Interviewer: The target is a FLYWCH-type domain-containing protein from Trichinella: MADNLHLVLNNRNNYNLVYEGRVHFLKHTNFEEKQWVCSHVRSGCRGTVYTNLEVSTVSRTEPHAETCTADDSVLYKIEKRNTLKRRAGEETKPVPQIYREESSIASTNVETAGQFPPFKTVKSAMYRSRAKRFS

The starting nanobody, numbered sequentially along its chain, is: EVQLVESGGGLVQPGGSLTLSCAASGSPVIGYLVAWYRQAPGKKRELVAGINSRGITKYMDSVKGRFTISRDNAKNSVYLQMNSLRAEDTAVYYCAAIHQGPRLVGERYWGQGTLVTVSS

Designer: All effects on binding discussed here, and the structures behind them, are computed predictions rather than measurements.

Interviewer: What does G106Y, in the binder's CDR3, do?

Designer: It is predicted to leave binding about the same. Glycine only grazes target L53, E54 and V55, while tyrosine rests against L7 and Y15. Binder R108 also settles against target E54, but binder V105 loses target K34 and W36, perhaps offsetting the gains. The start remains the running best.

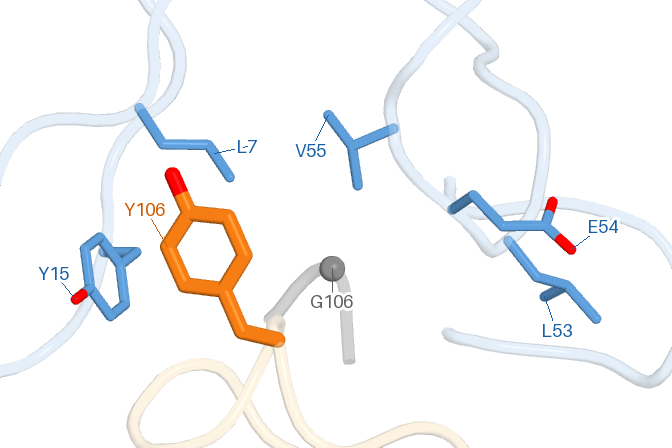
G106Y beside target L7, Y15, L53, E54 and V55, with the old side chain gray, the new one orange and target residues blue. Dashes in these pictures mark polar contacts in a single prediction; the text goes by what most predictions agree on, which may be fewer bonds.

Interviewer: What about I98Y, P102L, R103S and R108K together, all in CDR3?

Designer: That mutant is strongly disfavored by the calculation. In the running best, I98 meets target L53, R108 forms a salt bridge with target E54, and P102 lies against target N14 and L26 while making a backbone hydrogen bond to Y15. The mutant cannot be placed reliably, so its contacts are unknown.

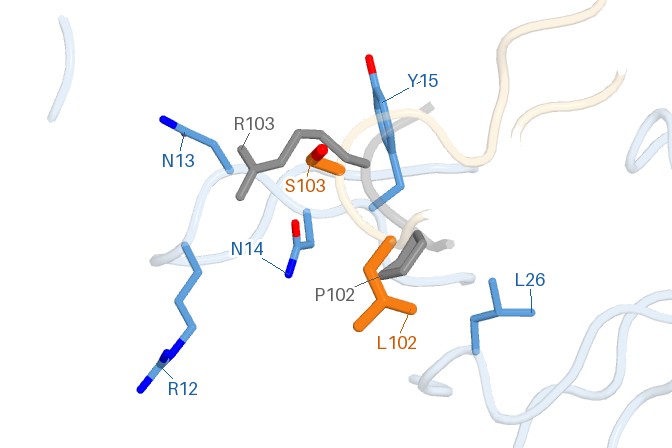
P102L and R103S, with target R12, N13, N14, Y15 and L26.

Interviewer: And G50D in CDR2, with G101M, R103D and V105P in CDR3?

Designer: It is expected to be a much weaker binder, and its position is uncertain. Beforehand, V105 nestles among target L7, Y15, K34, W36 and V55. Adding a proline and replacing two glycines could distort the loops, but no single swap can be blamed.

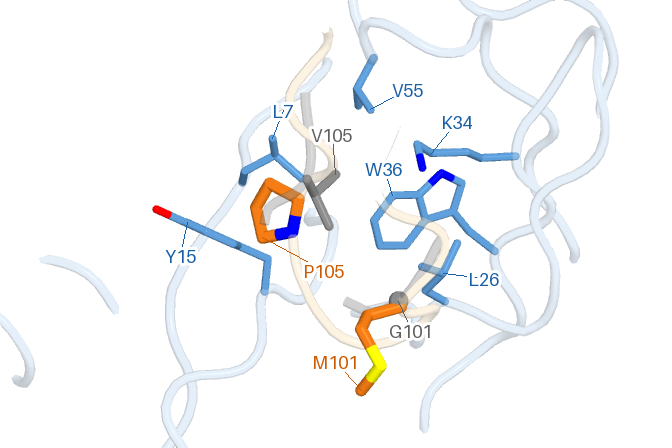
V105P and G101M laid onto the earlier design's pose, with target L7, Y15, L26, K34, W36 and V55.

Interviewer: How do the CDR2 swaps G50W, N52L and K58F fare alongside P102T?

Designer: They are predicted to destabilize the complex greatly. Binder K58 normally leans on target F31 and pairs with the negative charge of E32. Phenylalanine cannot form that salt bridge, and threonine lacks proline's rigid ring. Either might matter, but no dependable structure emerges.

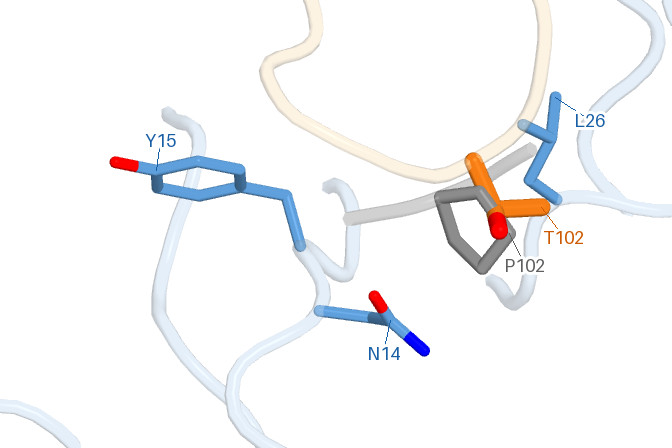
P102T, with target N14, Y15 and L26.

Interviewer: What happens with V105I alone?

Designer: This swap is predicted to boost binding and joins the running best. Isoleucine keeps valine's contacts with target L7, Y15, W36 and V55, though not K34. Its extra carbon may fill that hydrophobic patch more snugly.

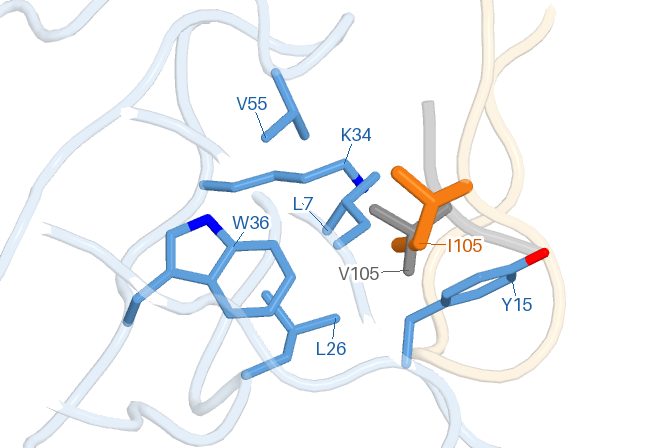
V105I, with target L7, Y15, L26, K34, W36 and V55.

Interviewer: And P28S, in CDR1?

Designer: The calculation favors it, so it is carried forward too. Neither proline nor serine holds a lasting contact with the target, although binder Q100 now rests against target T29. An indirect effect on loop shape is possible, but the contacts don't establish a cause.

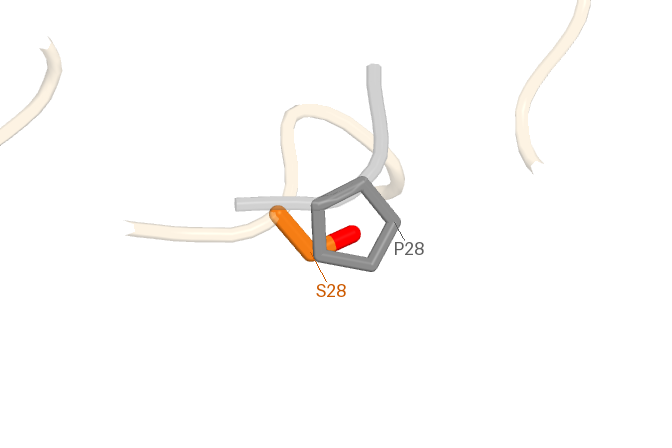
P28S, with no target residue close enough to draw.

Interviewer: What does I98V do by itself?

Designer: Expected binding is essentially unchanged, and the running best keeps isoleucine. That side chain reaches target L53 and E54, whereas valine meets only L53, suggesting that the extra reach is dispensable.

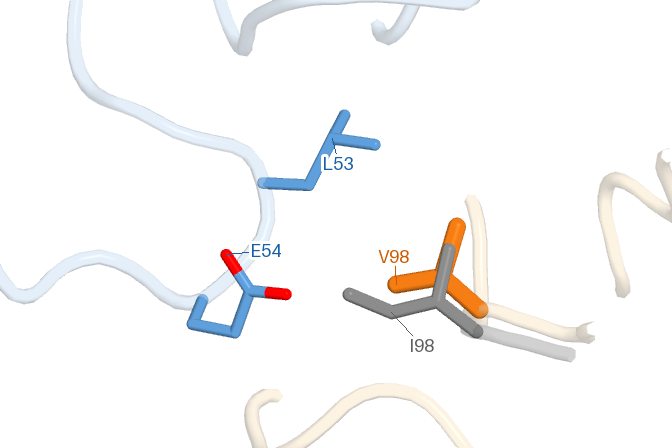
I98V, with target L53 and E54.

Interviewer: How about R108L?

Designer: It is predicted to diminish binding sharply. Arginine's salt bridge to E54, in a target loop, gives way to simple contact between leucine and that glutamate. The charge pairing probably matters much more than the touch.

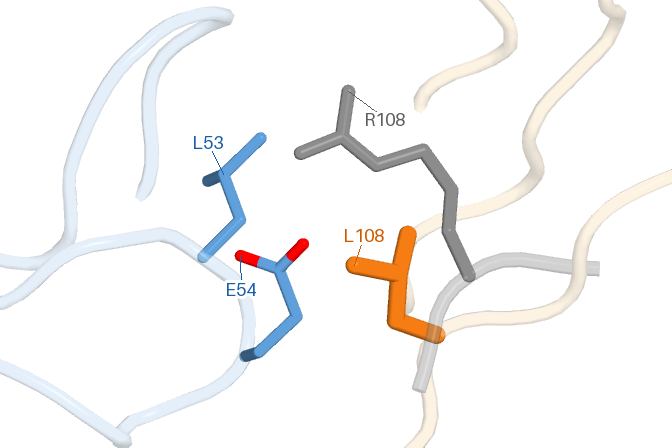
R108L, with target L53 and E54.

Interviewer: And G50D on its own?

Designer: This mutant is expected to be a weaker binder. Glycine brushes target F31, while aspartate finds no stable partner. The interface shifts: binder A35 and A96 pick up F31, and binder I98 meets target T29. Meanwhile, binder K58 leaves F31, and H99 and Q100 lose their backbone hydrogen bonds to target K34 and T29. A charged group may be hard to accommodate beside the aromatic ring.

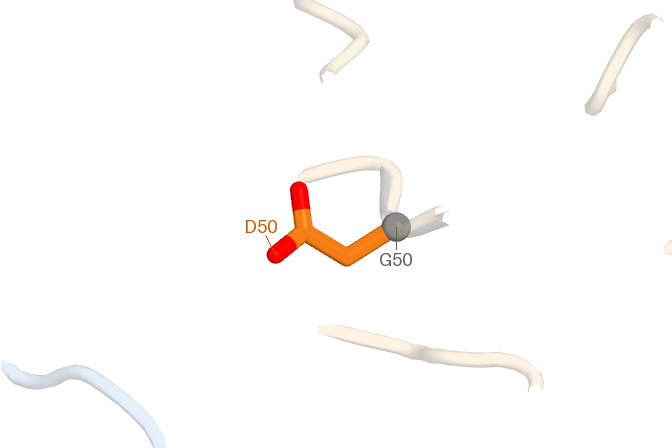
G50D, with the old binder laid onto the new pose and no target residue close enough to draw.

Interviewer: What of L33I, G50V, R103Y and G106K, spanning all three CDRs?

Designer: The calculation heavily disfavors them and gives no trustworthy arrangement. In the running best, L33 lies against target N30 and F31, while the other three positions make only glancing contact. Crowding near F31 is one possibility, but the swaps cannot be separated.

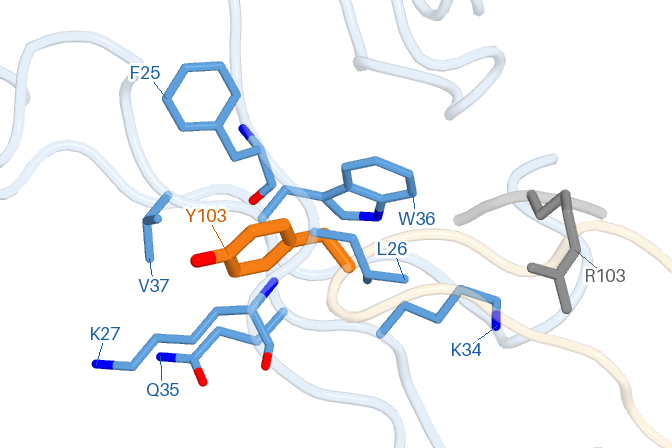
R103Y laid onto the earlier design's pose, with target residues including L26, K34 and W36.

Interviewer: And the single CDR3 swap G101Y?

Designer: It is predicted to destabilize the complex severely. Glycine just skims target L26, and with tyrosine the binder's placement becomes uncertain. The loop may need glycine's small size or backbone freedom.

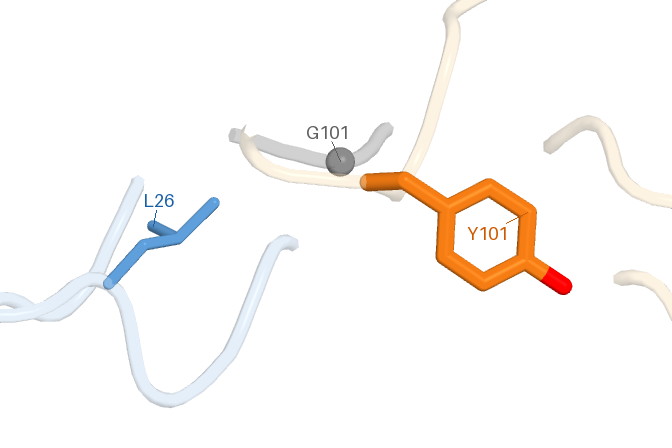
G101Y, with target L26.

Interviewer: What about combining I98V, Q100E, I105V and E107V?

Designer: That mutant is expected to be a stronger binder and becomes the running best. V98 keeps target L53 but loses E54, and E100 preserves glutamine's contact and backbone hydrogen bond with target T29. Position 105, valine again, holds target L7 and Y15 but gives up W36 and V55. Binder R108 gains target L53. Binder E107 sits against target E54 beforehand, whereas valine hardly reaches it, so relief of repulsion between like charges is plausible, though no mutant isolates that swap.

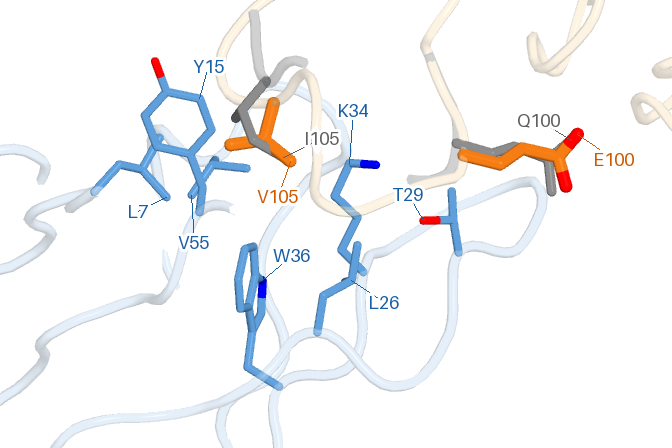
I105V and Q100E, with target residues including L7, Y15, T29, W36 and V55.

Interviewer: How do V29I and G31D in CDR1 fare with L104E and V107L in CDR3?

Designer: The calculation shows no real preference, so the running best stands. Binder positions 29 and 31 have no lasting target contact either way, 104 still grazes target Y15, and 107 loses only a faint touch on target E54.

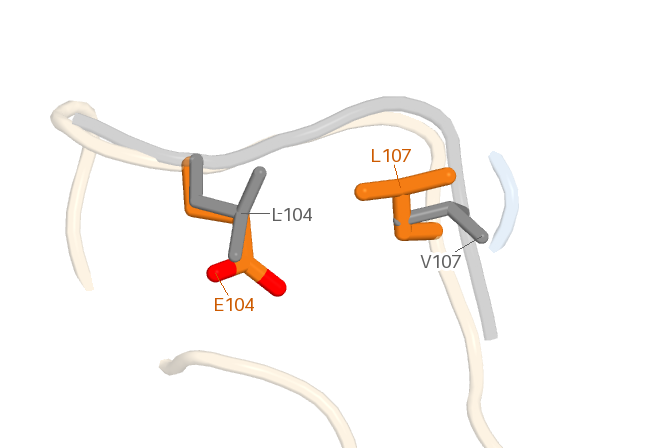
L104E and V107L, with no target residue close enough to draw.

Interviewer: And G106L?

Designer: Binding is predicted to diminish greatly. Glycine lightly touches target L7, E54 and V55. Leucine presses on L7, and binder V98 loses target L53. Size alone cannot explain this, since tyrosine is tolerated in the starting design. Leucine's branched shape or the changed surrounding sequence may be responsible.

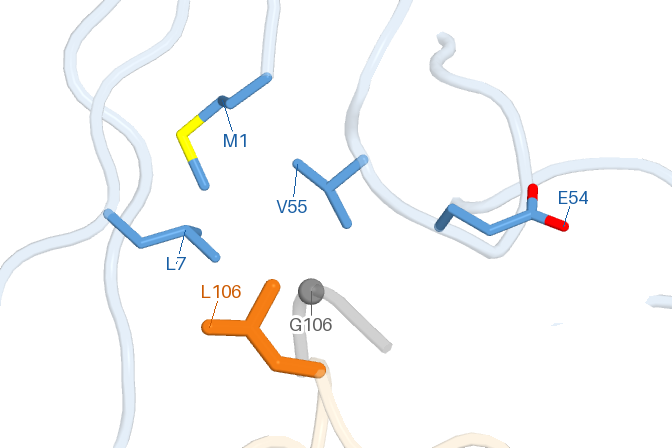
G106L, with target M1, L7, E54 and V55.

Interviewer: What does R103Q do?

Designer: Predicted binding holds about level, and the swap is not kept. Arginine brushes target R12 through Y15, and glutamine N13 through Y15, so neither seems to contribute much.

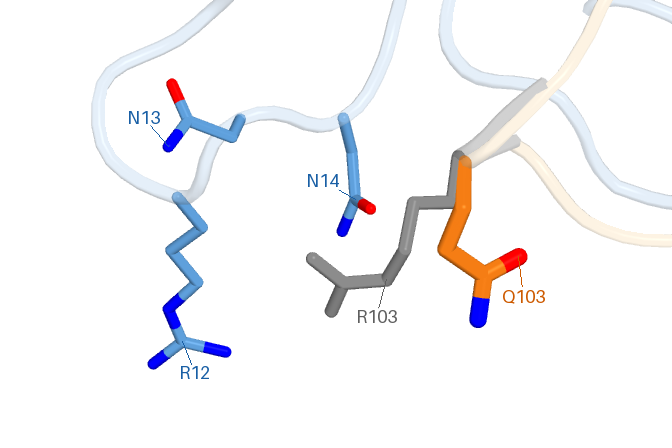
R103Q, with target R12, N13 and N14.

Interviewer: Which design comes out best overall?

Designer: The one carrying P28S, I98V, Q100E and E107V. It is expected to be a much stronger binder than the start, with a confidently modelled interface: EVQLVESGGGLVQPGGSLTLSCAASGSSVIGYLVAWYRQAPGKKRELVAGINSRGITKYMDSVKGRFTISRDNAKNSVYLQMNSLRAEDTAVYYCAAVHEGPRLVGVRYWGQGTLVTVSS

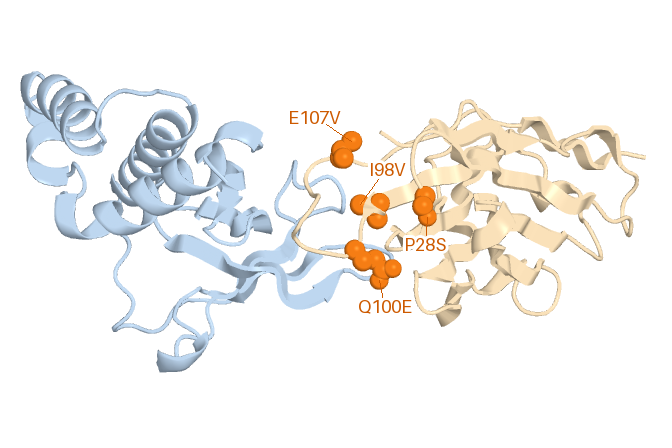
The whole final complex, with the target pale blue, the binder pale orange and side chains that differ from the start as orange spheres.

Interviewer: So what does this target want from a binder?

Designer: The predictions favor an interface carried mainly by CDR3. They favor valine or isoleucine at 105 against target L7 and Y15, and likewise at 98 against target L53. Binder P102 fits against target N14 and L26, while positions 99, 100 and 102 make backbone hydrogen bonds to the target's strand residues K34, T29 and Y15. From the other CDRs, hydrophobic L33 and the long side chain of K58 cover target F31. Positive charges answer the target's acidic loops, with binder K58 pairing with E32 and binder R108 with E54.

The predictions argue against giving up that arginine for leucine, and against aspartate at 50, tyrosine at 101 or leucine at 106, where glycine is the safer choice. They also favor serine over proline at 28 and, more tentatively, an uncharged side chain at 107, next to target E54.